# Fitting a nanobody to a probable CcdB toxin

How can a binder cover exposed hydrophobic side chains while accommodating the charged groups beside them? That is the problem posed by this site on a probable CcdB toxin from Betaproteobacteria. Every structure and binding effect described here is computed, not measured.

Target sequence: MCTLSIPRPGEVVKAWMPETEEVCSPGRKFRPVFVVATDDRNGRTEVLCVYGTSQHIDRIGRGEFVVSCSDLPLEKPTKFSFRKMFWLPLDKTYFTDYEQQVSFGNLPVKYRRMLAFAAKEAGLG

Starting nanobody: EVQLVESGGGLVQPGGSLRLSCTTSTSISSFLITGWYRQAPGKQRELVASIAFNGKKNYADSMKGRFTISRDNARNTVFLEMNNLTTEDTAVYYCNALILLSPGNTEKYWGQGTQVTVSS

Structure prediction before any mutation:
Amino acid sequence: MCTLSIPRPGEVVKAWMPETEEVCSPGRKFRPVFVVATDDRNGRTEVLCVYGTSQHIDRIGRGEFVVSCSDLPLEKPTKFSFRKMFWLPLDKTYFTDYEQQVSFGNLPVKYRRMLAFAAKEAGLG
Amino acid sequence: EVQLVESGGGLVQPGGSLRLSCTTSTSISSFLITGWYRQAPGKQRELVASIAFNGKKNYADSMKGRFTISRDNARNTVFLEMNNLTTEDTAVYYCNALILLSPGNTEKYWGQGTQVTVSS
């Protein structure tokens, strides 16, 4: 009956994102992720998510960018890393907390160049 | 424009092996995911195997243990090694790639396909 909304590319949502790709199960924190793409695989939607953290936002490495909480309704400034991107299945175990999805909305257009630069630094695009 | 060119298809006896190749005109290190689909006559196209930009591999359940996907970034090529083939593997095999044009903007490309026929 209840179906999950499909996150859109460019949106920041919350997910139980693993710390590394070797983990085959949801991560321990329900955290902000930046959505790069979606793809339908044998009738199942997967979402390519970029890892977000509020830690070490003053240290911006290759493939990283920071989003201000004045630009999206994040609780803290959040650093996203294109070097930590994983395809996650669109299901309740990854994308809901107490059966609720969380979206912070689309990243504002002013981030477009910063995103492109960070993606290039990570070997994309 | 990105182009994907499949090769390595053909006729093989049951129990045999084939290696399919998908070569692209651009670096595959920037492709978000590349994979192989197949379509038998009258059936829907189905995923066979995929390999993500970070090397993570996925296989359809029916291909487990028989097929191996890999890539060679220096040669801009993705491979599908198919072993222990049966007549049920007969299909046109398509290479597919999802490419990041810009963050939040992606595009999917398909090759023209290569025929694999498994027959005595």

Numbering is sequential along each chain, with no antibody scheme. Each candidate adds binder mutations to the best design so far and is compared with it.

## 1. I33H/N54W/G104R/T106S

Ile33 packs against target Arg41 and Trp87, Asn54 hydrogen-bonds to target Glu21, and Gly104 and Thr106 graze the surface. What does replacing all four do?

Result: Predicted binding is weaker, and the starting design stays. No reliable pose emerges to show which mutation is responsible.

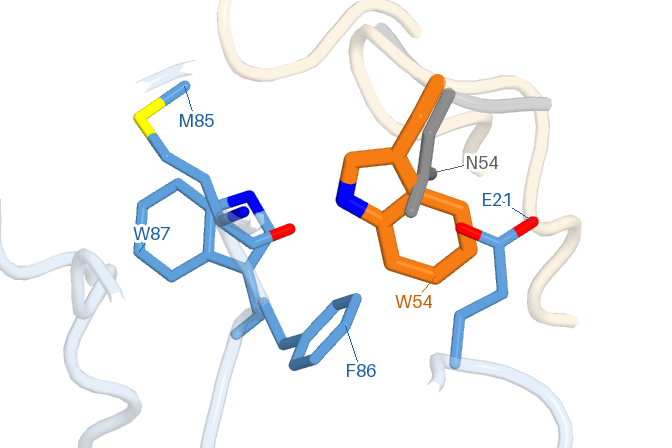
N54W overlaid on the earlier pose, with the old side chain gray, the new one orange, and target Glu21, Met85, Phe86 and Trp87 blue. Each close-up shows one of several predicted models, with close polar atoms joined by dashes; a bond that most other predictions lack is treated as absent in the text.

## 2. A52L/P103M

Ala52 brushes target Trp87, while Pro103 rests on target Phe82, Leu115 and Ala116. How do longer hydrophobic side chains fare?

Result: Predicted affinity decreases, so the pair is set aside. The complex is too uncertain to reveal why.

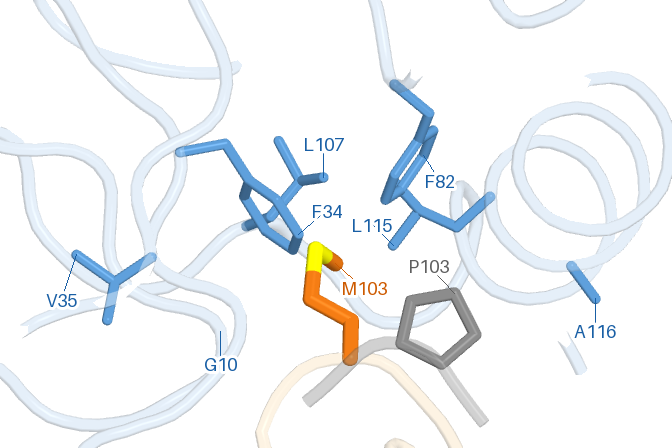
P103M overlaid on the earlier pose, near target Phe82, Leu115 and Ala116.

## 3. L32F/L100S

Leu32 contacts target Leu48, and Leu100 contacts target Leu124. What if one becomes aromatic and the other small and polar?

Result: Predicted binding is much weaker, with no dependable pose. Phenylalanine may crowd its neighbors, or serine may leave hydrophobic surface uncovered.

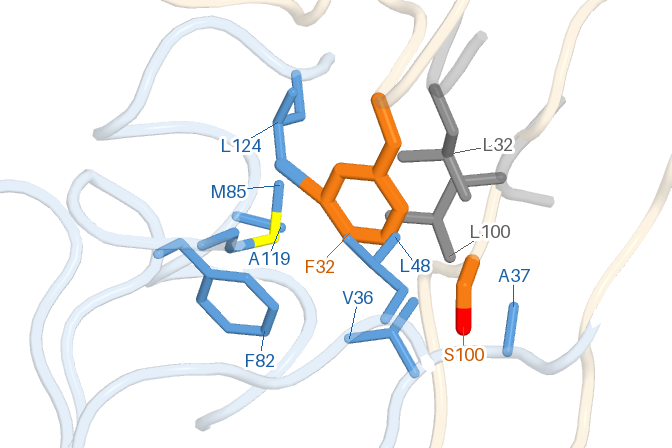
L32F/L100S with target Val36, Leu48, Met85 and Leu124.

## 4. K56I/N58E/P103M/G104D

Lys56 and Asn58 lack stable contacts, Pro103 sits against target Phe82, Leu115 and Ala116, and Gly104 skims target Pro9, Gly10 and Val36. How does this combination compare?

Result: Predicted affinity increases, and all four mutations are kept. In a shifted pose, Met103 lies against target Leu107, Pro108, Val109, Arg112 and Leu115, with a backbone hydrogen bond to target Gly10. Ile56 meets target Glu21, and Glu58 forms a salt bridge with target Arg41, despite the target's like-charged Glu46 nearby. Added packing and charge pairing probably help, though no mutation is isolated.

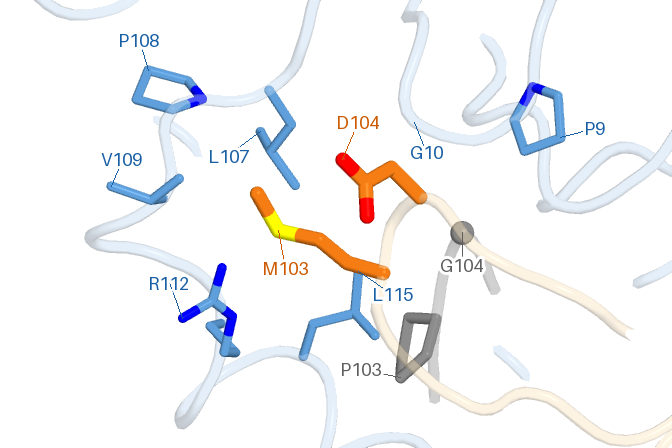
P103M/G104D with target Gly10, Leu107, Val109, Arg112 and Leu115.

## 5. S30N/I33Y/F53R/T106L

Ser30 makes only light contact, Ile33 meets target Leu48, Phe53 nestles among target Phe82, Met85 and Leu124, and Thr106 hydrogen-bonds to the target's Val36 backbone. What follows from changing them?

Result: The candidate is predicted to bind far more weakly and has no reliable pose. Placing arginine's charge in a hydrophobic patch is one plausible cause.

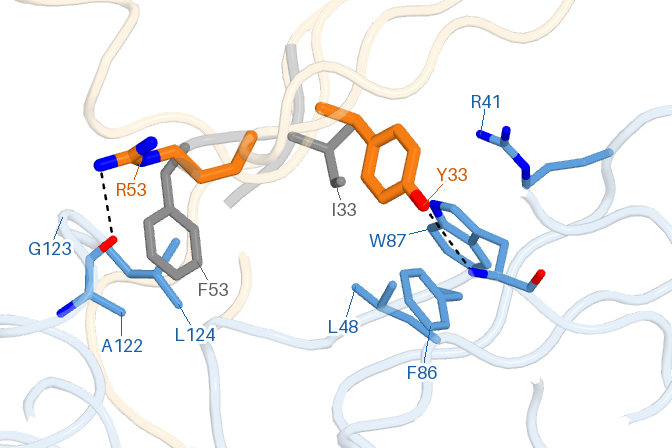
F53R/I33Y with target Leu48, Trp87, Ala122 and Leu124.

## 6. I33V/I99R

Ile33 leans on target Leu48, whereas Ile99 has no lasting partner on the target. Does shortening one and charging the other matter?

Result: Predicted binding is stronger, and both mutations carry forward. Val33 only brushes the target, and Arg99 makes no stable contact. Binder Leu47 and Ser50 now engage target Arg41, so the benefit may be indirect.

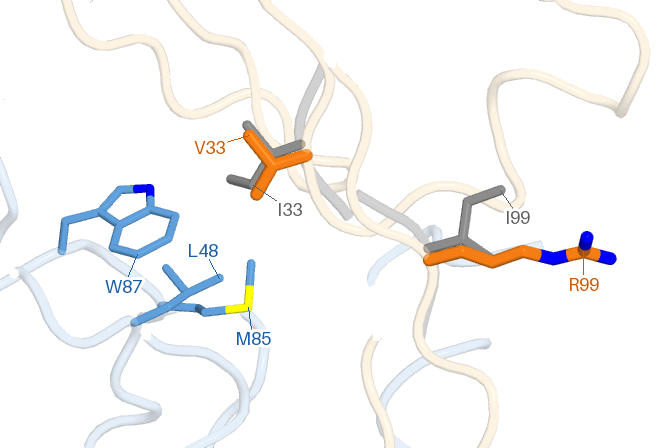
I33V/I99R with target Leu48, Met85 and Trp87.

## 7. F31Y/E58N/D104E/K108R

Phe31 and Asp104 touch the target lightly, while Glu58 and Lys108 form salt bridges with target Arg41 and Asp39, respectively. What does this reshuffle do?

Result: Predicted affinity decreases. Arg108 keeps its salt bridge and Glu104 gains one with target Arg112, but Asn58 offers target Arg41 only a hydrogen bond. That lost charge pair may contribute, as may contacts lost by binder Leu98 and Thr106.

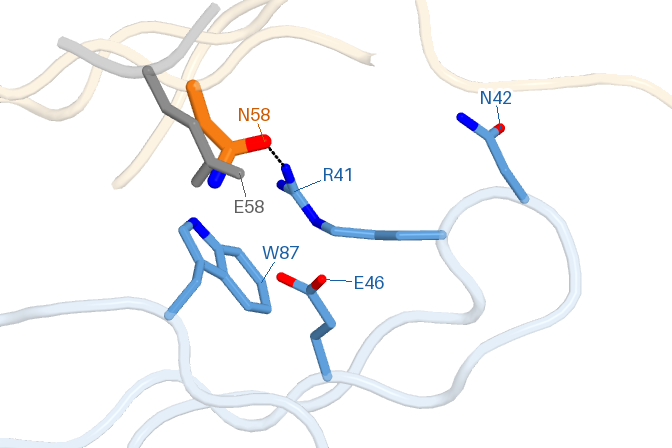
E58N with target Arg41, Asn42, Glu46 and Trp87.

## 8. L32I/F53K

Leu32 fits against target Val36, Leu48 and Met85, and Phe53 covers the adjoining patch, including target Ala122 and Leu124. How do isoleucine and lysine compare?

Result: Predicted binding is much weaker, and the pose is unresolved. As with arginine, a charge at position 53 probably suits this patch poorly, although altered branching at 32 could also matter.

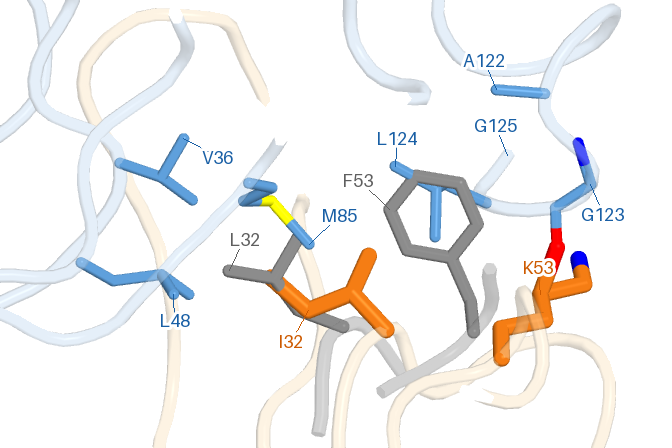
F53K/L32I with target Val36, Leu48, Met85 and Leu124.

## 9. N54L/L100Y

Asn54 hydrogen-bonds to the target's Phe82 backbone, and Leu100 rests on target Leu124. What happens with leucine and tyrosine in their places?

Result: Predicted affinity decreases sharply. The nanobody adopts a different pose, with Leu54 on target Pro9 and Gly10, and Tyr100 on target Leu48, Met85 and Leu124. The lost hydrogen bond or the bulkier ring may disfavor the earlier arrangement.

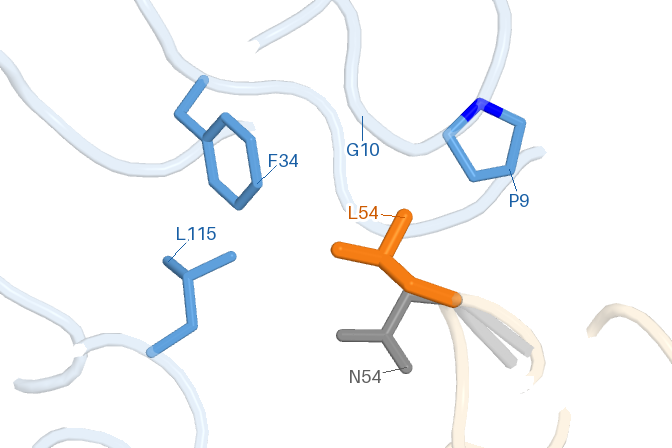
N54L with target Pro9, Gly10, Phe34 and Leu115, the old binder overlaid on the new pose.

## 10. S30F/M103Y

Ser30 grazes target Leu124 and Gly125, while Met103 lies among target Leu107, Val109 and Leu115. What do aromatic rings do here?

Result: The candidate is predicted to bind more weakly. Phe30 reaches target Gly125, and Tyr103 adds hydrogen bonds to the backbone of target Leu107 and Val109. These added contacts do not explain the decline.

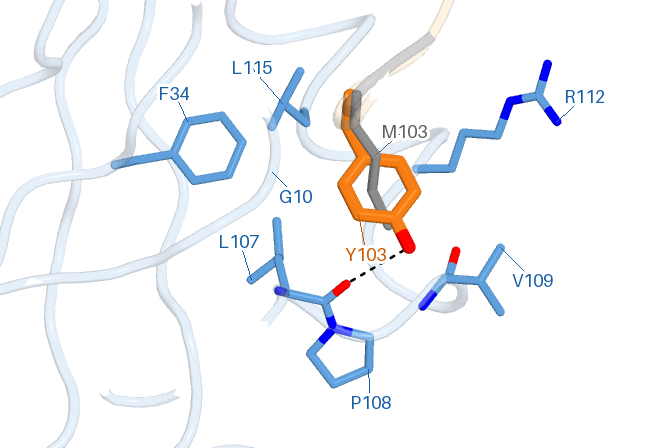
M103Y with target Phe34, Leu107, Val109 and Leu115.

## 11. E58N/K108R

Glu58 pairs with target Arg41, and Lys108 with target Asp39. How do these mutations fare without the rest of candidate 7?

Result: Predicted binding is again weaker. Arg108 preserves its salt bridge, neutral Asn58 cannot, and binder Leu98 and Thr106 again lose contacts. This suggests the charge at 58 is useful, but the two mutations remain unseparated.

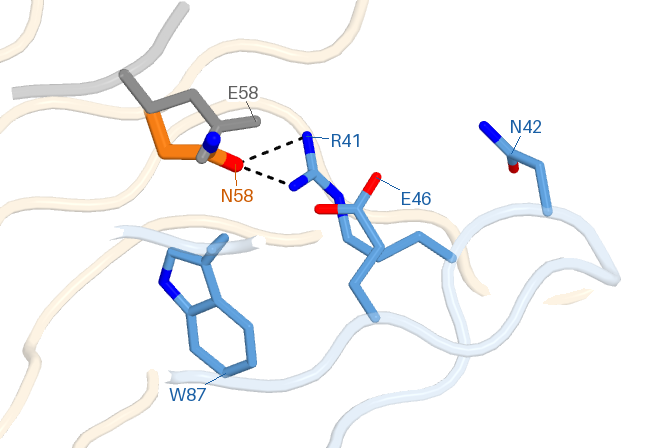
E58N beside target Arg41, Glu46 and Trp87.

## 12. F31L/E107Q

Phe31 skims target Leu124, and Glu107 has no regular contact with the target. What comes of removing a ring and a charge?

Result: Predicted affinity increases, making this the best design so far. Contacts are essentially unchanged and leave the gain unexplained.

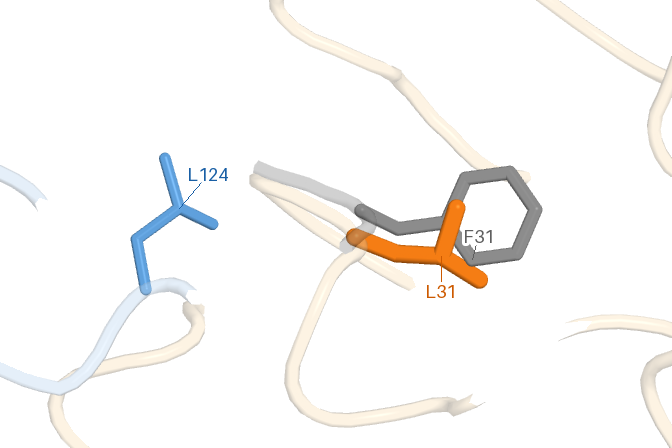
F31L beside target Leu124.

## 13. V33N/A52L

Val33 lightly touches target Leu48 and Trp87, and Ala52 just reaches target Met85. What if the first turns polar and the second grows?

Result: The candidate is predicted to bind more tightly, and both mutations stay. Leu52 packs against target Leu48, Phe86 and Trp87, while Asn33 makes little contact. The new packing plausibly outweighs lost contacts with target Phe82. A52L also appears in candidate 2, so its value may depend on the surrounding sequence.

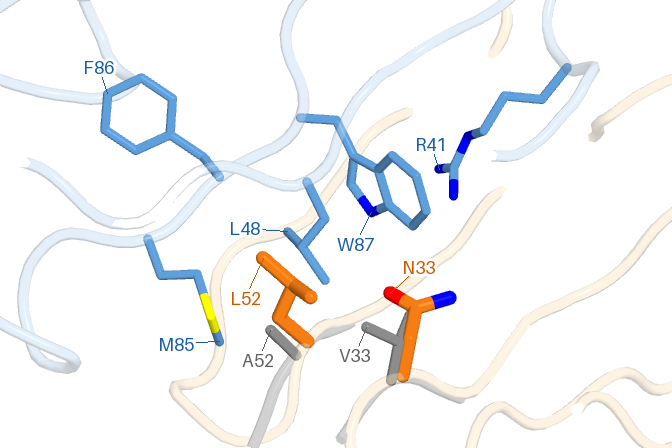
A52L/V33N with target Arg41, Leu48, Phe86 and Trp87.

## 14. S29I/L98Q

Ser29 shares a backbone hydrogen bond with target Gly125, and Leu98 lies against target Trp87. What does swapping their polar and hydrophobic character do?

Result: Predicted binding is far weaker, with no trustworthy pose. Glutamine may suit the tryptophan ring poorly, or branched isoleucine may disturb the backbone pairing.

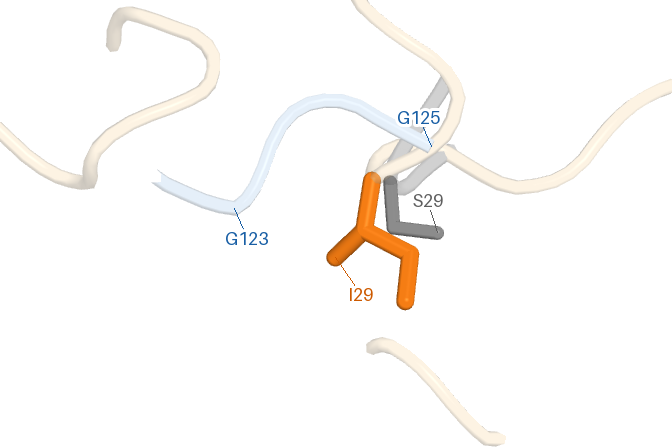
S29I overlaid on the earlier pose, near target Gly123 and Gly125.

## 15. N33I/E58N/R99I/M103P

Asn33 and Arg99 make little or no contact, Glu58 pairs with target Arg41, and Met103 lies among target Leu107, Val109 and Leu115. What does restoring the starting residues do?

Result: Predicted affinity decreases greatly. Pro103 keeps the backbone hydrogen bond but no longer packs against target Leu107, Pro108 or Val109. Asn58 forfeits the salt bridge, and binder Leu52 leaves target Phe86 and Trp87. These losses probably act together.

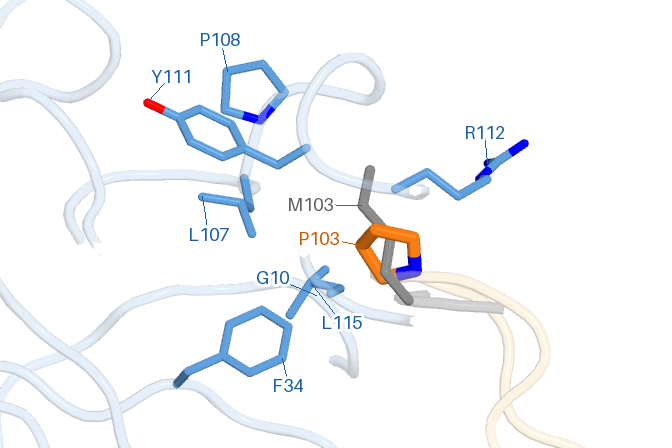
M103P with target Gly10, Leu107, Arg112 and Leu115.

## What this target wants from a binder

Candidate 13 is the best overall, with much stronger predicted binding than the start and a confidently modelled interface. It carries F31L/I33N/A52L/K56I/N58E/I99R/P103M/G104D/E107Q.

Final sequence: EVQLVESGGGLVQPGGSLRLSCTTSTSISSLLNTGWYRQAPGKQRELVASILFNGIKEYADSMKGRFTISRDNARNTVFLEMNNLTTEDTAVYYCNALRLLSMDNTQKYWGQGTQVTVSS

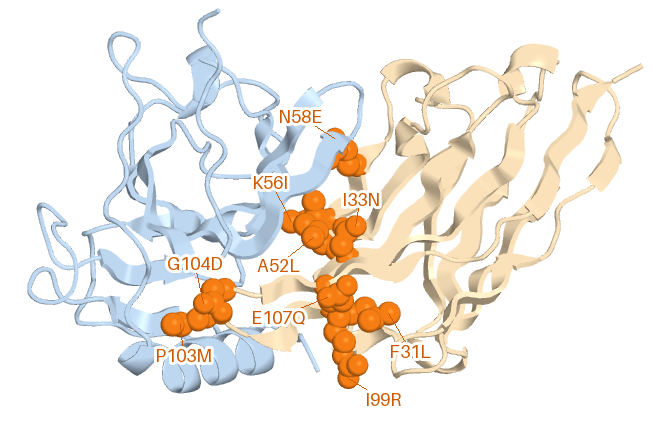
The final complex, with the target pale blue, the binder pale orange, and side chains that differ from the start as orange spheres.

The predictions favor a hydrophobic center. Binder Leu32, Leu52 and Leu98 cover the strand surface around target Leu48 and Trp87, while Phe53 and Leu100 meet target Leu124. Flexible Met103 reaches target Leu107, Val109 and Leu115.

Around this center, they favor complementary charges: binder Glu58 opposite target Arg41, and binder Lys108 opposite target Asp39. Binder Ser29, Asn54 and Thr106 add hydrogen bonds to the target's backbone.

They disfavor candidates with a positive charge at 53, polar replacements at 98 or 100, substitutes for Leu32, or loss of the acid at 58. Because every candidate combines mutations, these preferences are inferences, and extra contacts alone do not ensure stronger predicted binding.